# Nanobody mutations at the interface with a HicB-like antitoxin

Target, a HicB-like antitoxin domain-containing protein: MRYQVKLKKTEEGYAVWCPTWPGCWSQGDTEEEALENIKDAIQAYLETLEELNQDAESYYVEVG

Starting nanobody (VHH): QVQLVESGGGLVQAGGSLRLSCAASGNILDNKDYGWYRQTPGSQRELVATIQYFAYIGAGNTNYVDSVKGRFTISGDNAKNTVYLQMSSLKPEDTAVYYCNLKTFDIETITLSSYWGQGTQVTVSS

Here is the predicted structure of the unmutated complex.
Amino acid sequence: MRYQVKLKKTEEGYAVWCPTWPGCWSQGDTEEEALENIKDAIQAYLETLEELNQDAESYYVEVG
Amino acid sequence: QVQLVESGGGLVQAGGSLRLSCAASGNILDNKDYGWYRQTPGSQRELVATIQYFAYIGAGNTNYVDSVKGRFTISGDNAKNTVYLQMSSLKPEDTAVYYCNLKTFDIETITLSSYWGQGTQVTVSS
């Protein structure tokens, strides 16, 4: 599964986040570390969303 | 603006337990990553455990260094901006100063911030 992420070098290290889900973020001391860490954050984020939504009914809508 | 205060360190015999606390105060962002680090004299600080909170969904994602897996548990009371490190089955090699770290991410300004506490000594005697 491919996910788009954005990355920015800061004085505190590299910040990395998902533009689709801004609460899904990570960081690292290097670009490679940040990109690796966001994979774990994405997995945890999606698992948490699944758990939060498991008791609600699913509906489908078309946009546009 | 953000301050971290660790507590709960002390002297304990090998095999014993301690619970560290880190209270964060100030303007704490919802996108936050708490970490416990430890340091012995002459060495770099090493990561022990992290708990990451995602804005709006609240649940923490935890990670541990291999040497503490199964013995240490990081947890948090996010409403109080407090994290804990429950240390069990302590070994003399766990002796160190333990530091709390908080990293926050502000998506509106794309800003990463990092804050450190002053540390709490943990000493494990054999």
């Amino acid at each position: 599964m491919r996910y788009q992420v954005k990355l920015k070098k800061t004085e505190e290290g590299y910040a990395v986040w998902c533009p689709t889900w801004p609460g899904c973020w990570s960081q690292g001391d290097t670009e490679e570390e940040a990109l690796e860490n966001i994979k774990d954050a994405i997995q945890a984020y999606l698992e948490t969303l699944e758990e939060l939504n498991q008791d609600a009914e699913s509906y489908y809508v078309e946009v546009g | 603006q953000v301050q971290l205060v660790e507590s709960g360190g002390g002297l304990v015999q090998a095999g014993g337990s301690l619970r560290l606390s880190c209270a964060a105060s100030g303007n704490i962002l919802d996108n936050k990553d708490y970490g416990w680090y430890r340091q012995t004299p002459g060495s770099q600080r090493e990561l022990v455990a992290t708990i990451q909170y995602f804005a709006y969904i609240g649940a923490g994602n935890t990670n541990y260094v291999d040497s503490v897996k199964g013995r240490f548990t990081i947890s948090g009371d996010n409403a109080k901006n407090t994290v804990y490190l429950q240390m069990s089955s302590l070994k003399p090699e766990d002796t160190a100063v333990y530091y709390c770290n908080l990293k926050t991410f502000d998506i509106e300004t794309i800003t990463l911030s990092s804050y450190w506490g002053q540390g709490t000594q943990v000493t494990v005697s054999s």

The site spanned strands and a helix of the target. The nanobody's CDR1 and CDR3 loops covered the strands around target Trp17, Trp25 and Gln27. CDR2 hydrogen-bonded to the backbone of target Trp25 and reached a largely nonpolar helical face formed by target Ala41, Ala44, Tyr45, Thr48 and Leu52.

Each effect reported here was computed from a predicted structure, and nothing was measured. Every mutant was made from and compared with the parent, the best design at that point. Numbering is sequential along each chain, not by an antibody scheme, and residues are the nanobody's unless marked as the target's.

## CDR1 and CDR3 over the strands

Asn31→Met/Ile110→Tyr was predicted to stabilize the complex and became the parent. In CDR1, Met31 kept the contact with target Trp25 and added target Gly23. In CDR3, Tyr110 lay against target Lys8 and Trp17, as isoleucine had. Backbone hydrogen bonds also appeared in CDR2, from Tyr53 to target Trp25 and from Ala55 to target Gly23. The larger side chains may have seated the loops better, though their contributions could not be separated.

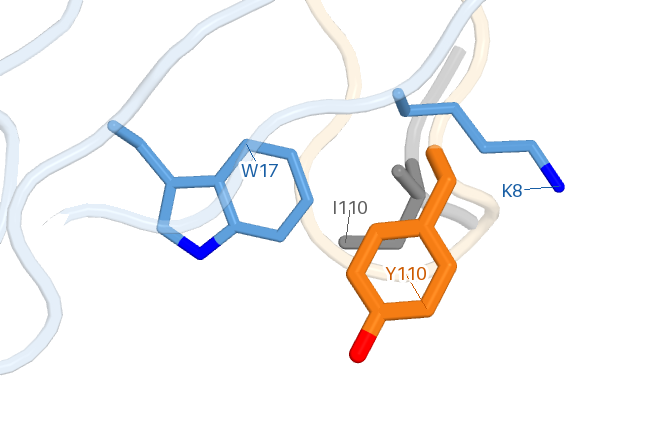
Ile110→Tyr beside target Lys8 and Trp17, with the old side chain gray, the new one orange and target residues blue. Only one of the repeated predictions is pictured each time, with dashes for its possible hydrogen bonds; the text counts only contacts that most of the models share.

With Met31→Asn/Lys103→Arg, predicted binding was weaker. Arg103 in CDR3 added a hydrogen bond to its neighbor, target Gln27, and a salt bridge to target Asp29, while Asn31 still touched target Gly23 and Trp25. However, Ala55 lost its backbone hydrogen bond and Ile107 left target Trp17. The new polar contacts apparently did not repay the losses.

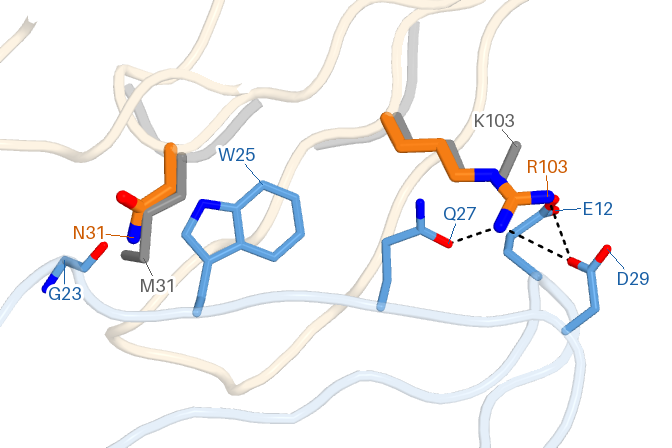
Met31→Asn/Lys103→Arg with target Gly23, Trp25, Gln27 and Asp29.

Lys103→Tyr/Ser114→His left computed binding essentially unchanged, and the parent was retained. Both CDR3 positions kept their partners, target Gln27 for 103 and target Glu12 for 114. The rings seemed to be accommodated without adding anything.

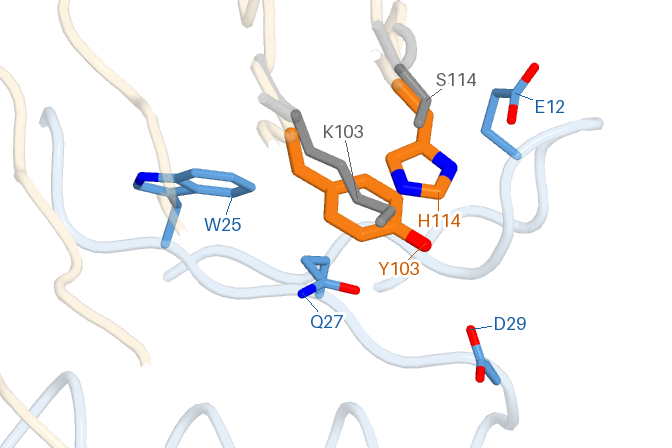
Lys103→Tyr/Ser114→His with target Glu12, Trp25, Gln27 and Asp29.

Computed binding went down sharply for Lys32→Ile/Leu112→Phe. In the parent, Lys32 of CDR1 only grazed target Trp25, whereas Leu112 of CDR3 nestled among target Thr10, Glu12, Gly13, Trp25 and Gln27. A phenyl ring may have been too bulky there, but the mutant could not be placed reliably on the target, so its contacts offered no explanation.

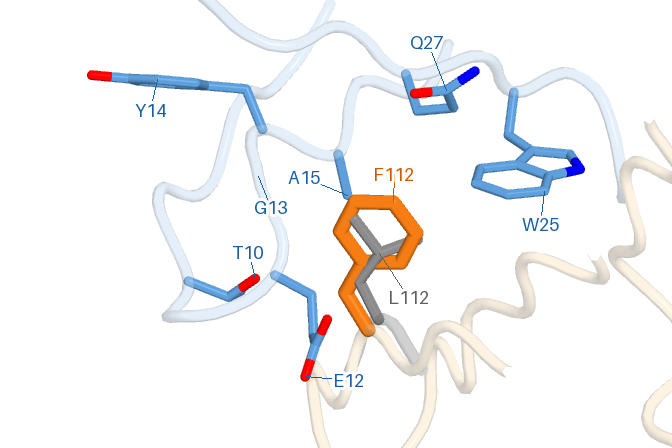
Leu112→Phe with target Thr10, Glu12, Gly13, Trp25 and Gln27.

## CDR2 between the helix and the strand edge

Ala59→Gly made predicted binding stronger and was carried forward. Alanine had touched target Thr48 on the helix, while glycine had no consistent partner, so the contacts did not explain the gain. Glycine allows backbone angles that other residues disfavor, which may have let CDR2 settle with less strain.

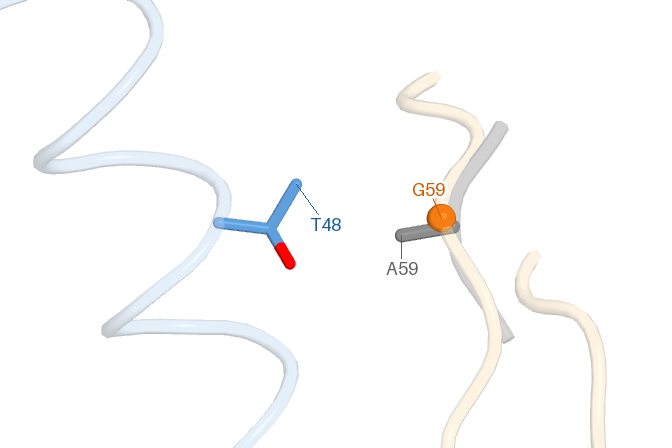
Ala59→Gly beside target Thr48.

Gln52→Arg/Tyr110→Ile was predicted to destabilize the complex greatly. Gln52 had hydrogen-bonded to the backbone of target Trp25, but arginine lay against target Ala41 instead. The backbone bonds of Tyr53 and Ala55 vanished, as did a hydrogen bond from Asp33 to target Gln27. Ile110 kept the same partners as tyrosine, which suggested that the long arginine had disturbed the strand edge, although the reversion could also have contributed.

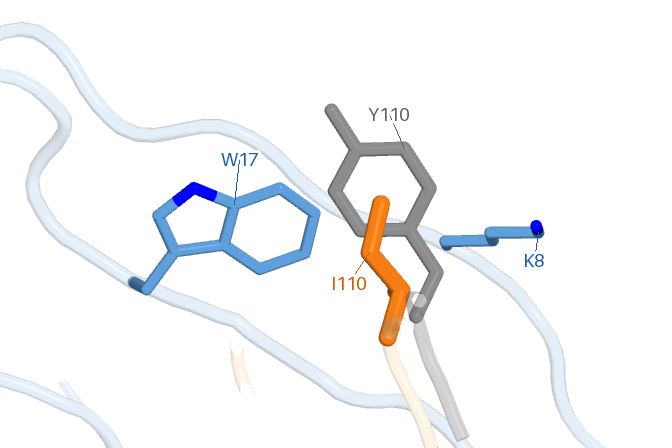
Tyr110→Ile beside target Lys8 and Trp17.

Predicted binding was much weaker with Phe54→Leu. The CDR2 phenylalanine had spanned target Ala41, Ala44 and Tyr45, and leucine reached only the tyrosine. Alanines leave room on a helix surface for a broad, flat ring, and leucine probably could not fill that space.

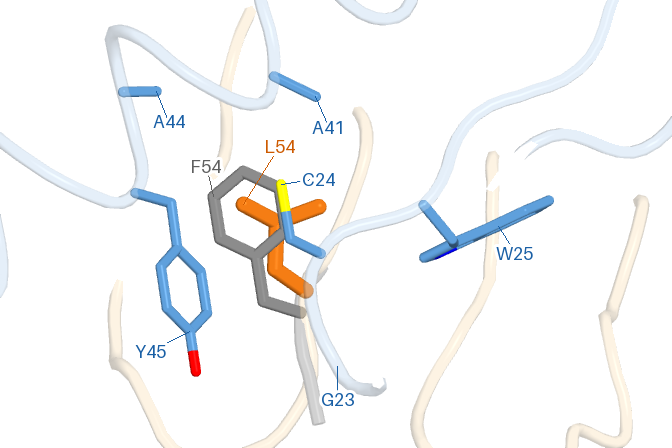
Phe54→Leu with target Ala41, Ala44 and Tyr45.

## Around target Trp25 and Gln27

Met31→Phe/Gln52→Phe sent computed binding far down. Phe31 extended its position's reach from target Trp25 to target Pro22 and Gly23. Phe52 rested against target Trp25 and Ser26 but could not make glutamine's hydrogen bond to the backbone. Covering a polar backbone group without giving it a partner is generally costly, and that may have outweighed the added packing.

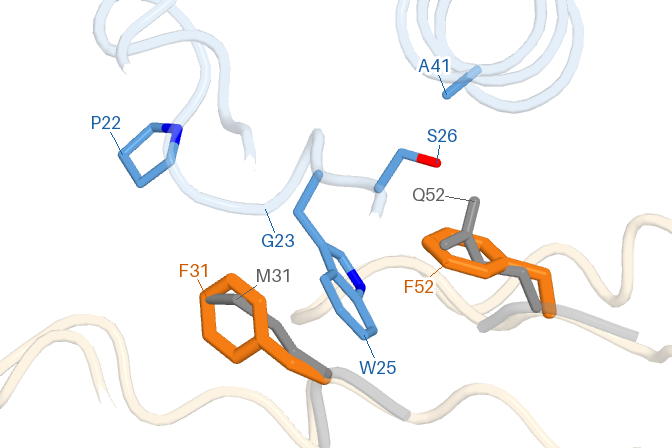
Met31→Phe/Gln52→Phe with target Pro22, Gly23, Trp25 and Ser26.

Tyr56→Leu/Lys103→Ile was predicted to destabilize the complex. Tyr56 in CDR2 had covered target Pro22 and Gly23, whereas leucine made no lasting contact. Ile103 still met target Gln27, but Asp33 lost its hydrogen bond to that residue and Leu112 left target Trp25. Either the uncovered target loop or a shift in CDR3 could have been responsible.

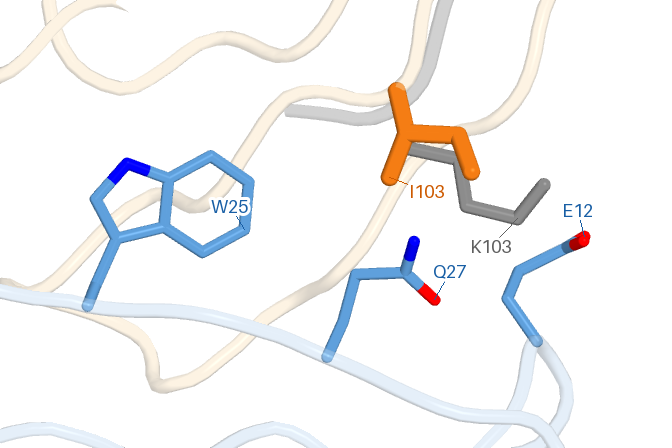
Lys103→Ile with target Glu12, Trp25 and Gln27.

With Asp33→Thr/Gln52→Asn, predicted binding was much stronger, and this mutant became the parent. Asn52, one methylene shorter than glutamine, kept the bond to the backbone of target Trp25 and gained further hydrogen bonding to that residue. In CDR1, Asp33 had touched target Trp25 and hydrogen-bonded to target Gln27, while Thr33 simply leaned on the glutamine. Framework Asn61 also reached target Ala41. The shorter amide may have fitted the strand edge better, and removing a charge beside the tryptophan may have helped, but neither mutation was tested alone.

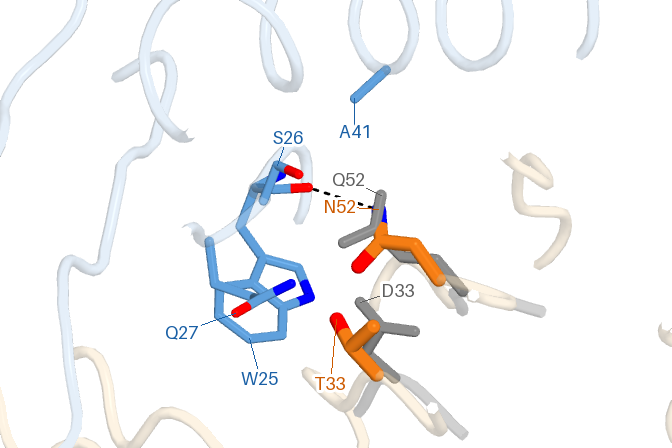
Asp33→Thr/Gln52→Asn with target Trp25, Ser26, Gln27 and Ala41.

Computed binding dropped steeply for Met31→Ser/Thr33→Tyr. Ser31 held on to target Trp25 but lost target Gly23, and Tyr33 touched target Trp25 as well as Gln27. The added hydrogen bond of Asn52 disappeared, along with the contact between Asn61 and target Ala41. Tyrosine may have crowded the strand edge, while serine offered less nonpolar surface than methionine.

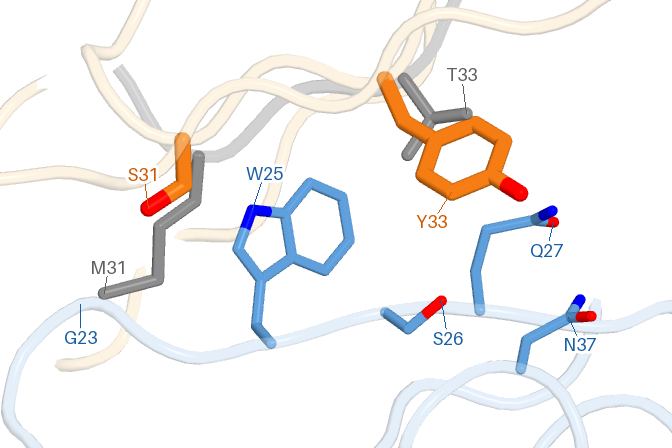
Met31→Ser/Thr33→Tyr with target Gly23, Trp25, Ser26 and Gln27.

## CDR3 at the target Glu12 loop

Ser114→Trp was predicted to destabilize the complex severely. Serine had sat against target Glu12, and tryptophan found no stable partner. Histidine had been tolerated here in an earlier double mutant, so the likely problem was the greater bulk of the indole rather than a ring as such.

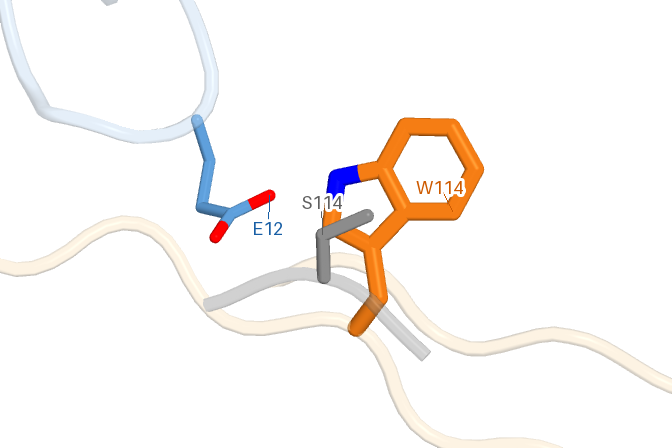
Ser114→Trp beside target Glu12.

## CDR1 and CDR2 along the strand edge and helix

Lys32→Leu/Tyr53→Ala gave far weaker predicted binding. Leu32 made a backbone hydrogen bond to target Trp25, which lysine had only brushed, but position 53 lost its own backbone bond to that residue and merely skimmed target Gly23. Asn52 also lost its added hydrogen bond, and Thr33 left target Gln27. Alanine has the same backbone groups as tyrosine, so the original side chains at 32 or 53 may have served to hold the loops in shape.

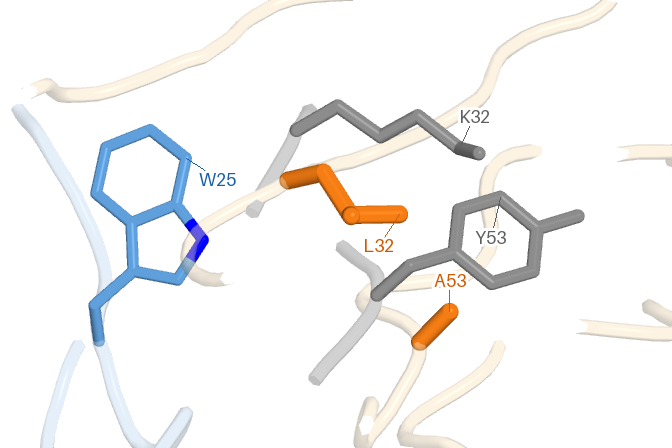
Lys32→Leu/Tyr53→Ala beside target Trp25.

With Phe54→Arg, computed binding went down by a large margin. Arginine stayed against target Tyr45 and hydrogen-bonded to target Thr48, but gave up target Ala41 and Ala44. A flexible, charged side chain appeared to be a poor substitute for a ring on this nonpolar patch.

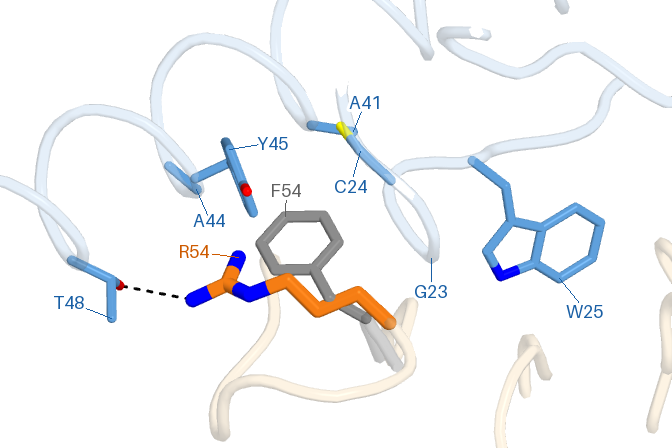
Phe54→Arg with target Ala41, Ala44, Tyr45 and Thr48.

Met31→Asn/Thr33→Arg was predicted to destabilize the complex strongly. Asn31 kept methionine's partners, while Arg33 lay against target Trp25 instead of Gln27. The added hydrogen bond of Asn52 and the backbone bond of Ala55 were lost. A large residue at 33 may again have displaced CDR2, although the Ala55 bond had also gone in the earlier mutant that restored Asn31.

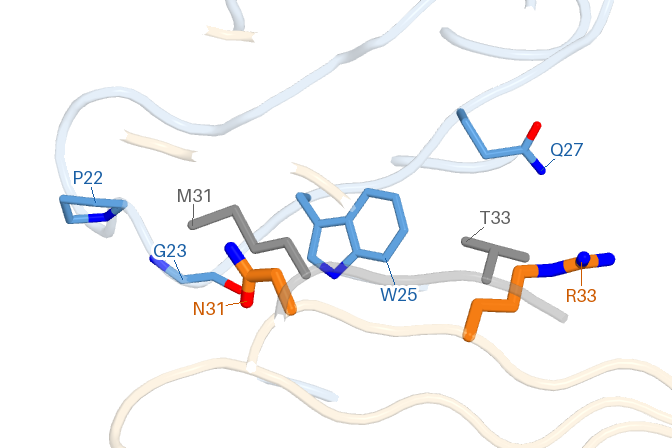
Met31→Asn/Thr33→Arg with target Pro22, Gly23, Trp25 and Gln27.

Phe54→Leu, now in the parent carrying Thr33 and Asn52, again made predicted binding much weaker. Leucine reached target Ala44 and Tyr45 but missed target Ala41. Asn61 moved from the helix alanines to target Asp40, and Asn52 lost its added hydrogen bond, suggesting that the ring also helped position its neighbors.

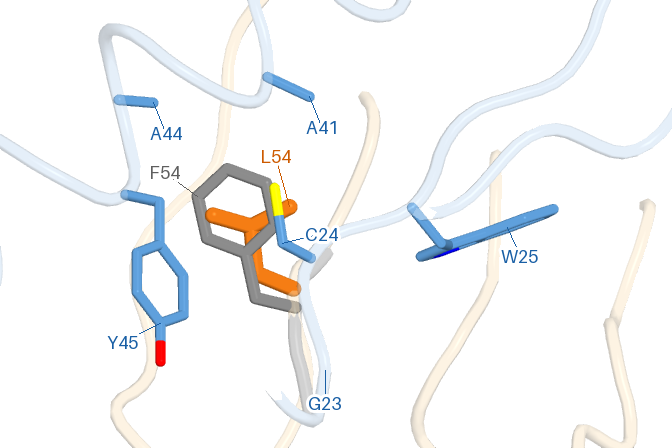
Phe54→Leu with target Trp25, Ala41, Ala44 and Tyr45.

For Asn52→Leu/Tyr110→Ile, computed binding fell sharply. Leucine, similar to asparagine in size, touched target Trp25 and Ser26 but had no amide with which to hydrogen-bond. Ile110 still met target Lys8 and Trp17. The result fitted a need for a polar group at 52, with the caveat that position 110 changed too.

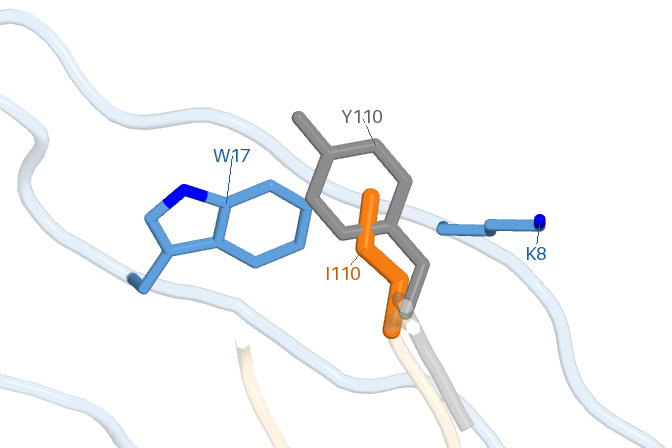
Tyr110→Ile with target Lys8 and Trp17.

## The interface as a whole

The best design carried Asn31→Met/Asp33→Thr/Gln52→Asn/Ala59→Gly/Ile110→Tyr. Its predicted binding was much stronger than that of the starting nanobody, and its interface was modelled with confidence.

Final sequence: QVQLVESGGGLVQAGGSLRLSCAASGNILDMKTYGWYRQTPGSQRELVATINYFAYIGGGNTNYVDSVKGRFTISGDNAKNTVYLQMSSLKPEDTAVYYCNLKTFDIETYTLSSYWGQGTQVTVSS

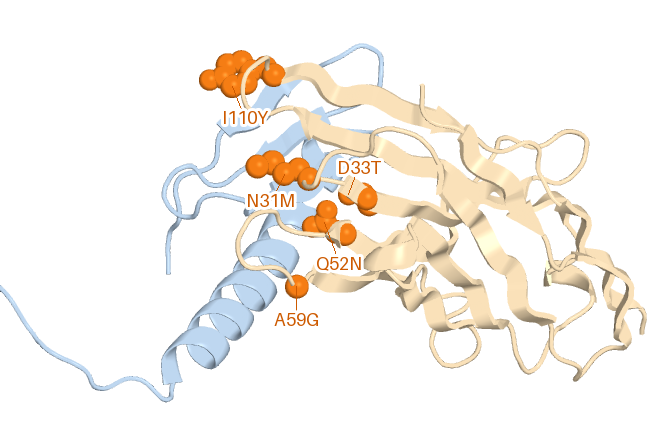
The final complex, with the target pale blue, the nanobody pale orange and side chains that differ from the start as orange spheres.

The predictions favored a binder that hydrogen-bonded along the target's strand edge and covered the nonpolar surfaces on either side. At the edge, they favored a short amide at 52, a compact neutral residue at 33, and a CDR2 shape that let the backbones of Tyr53 and Ala55 bond to target Trp25 and Gly23. On the helix, single mutations supported phenylalanine at 54 and glycine at 59, with Ile57 and Asn61 covering more of that face.

Met31 and Tyr56 covered the target loop around Gly23, while the aromatic and aliphatic side chains of Phe105, Ile107, Tyr110 and Leu112 spread over the face bearing target Trp17 and Trp25. Lys103 formed a salt bridge with target Asp29, and the small Ser114 fitted beside target Glu12. Support for Met31, Thr33, Asn52 and Tyr110 came only from double mutants.

The predictions argued against leucine or arginine at 54 and tryptophan at 114. With the lesser certainty of paired mutations, they also disfavored arginine or nonpolar residues at 52, bulky ones at 33, smaller replacements for Tyr53 or Tyr56, and phenylalanine at 112. A new hydrogen bond or salt bridge did not improve predicted binding when it came at the expense of the bonds along the strand edge or the packing against the helix.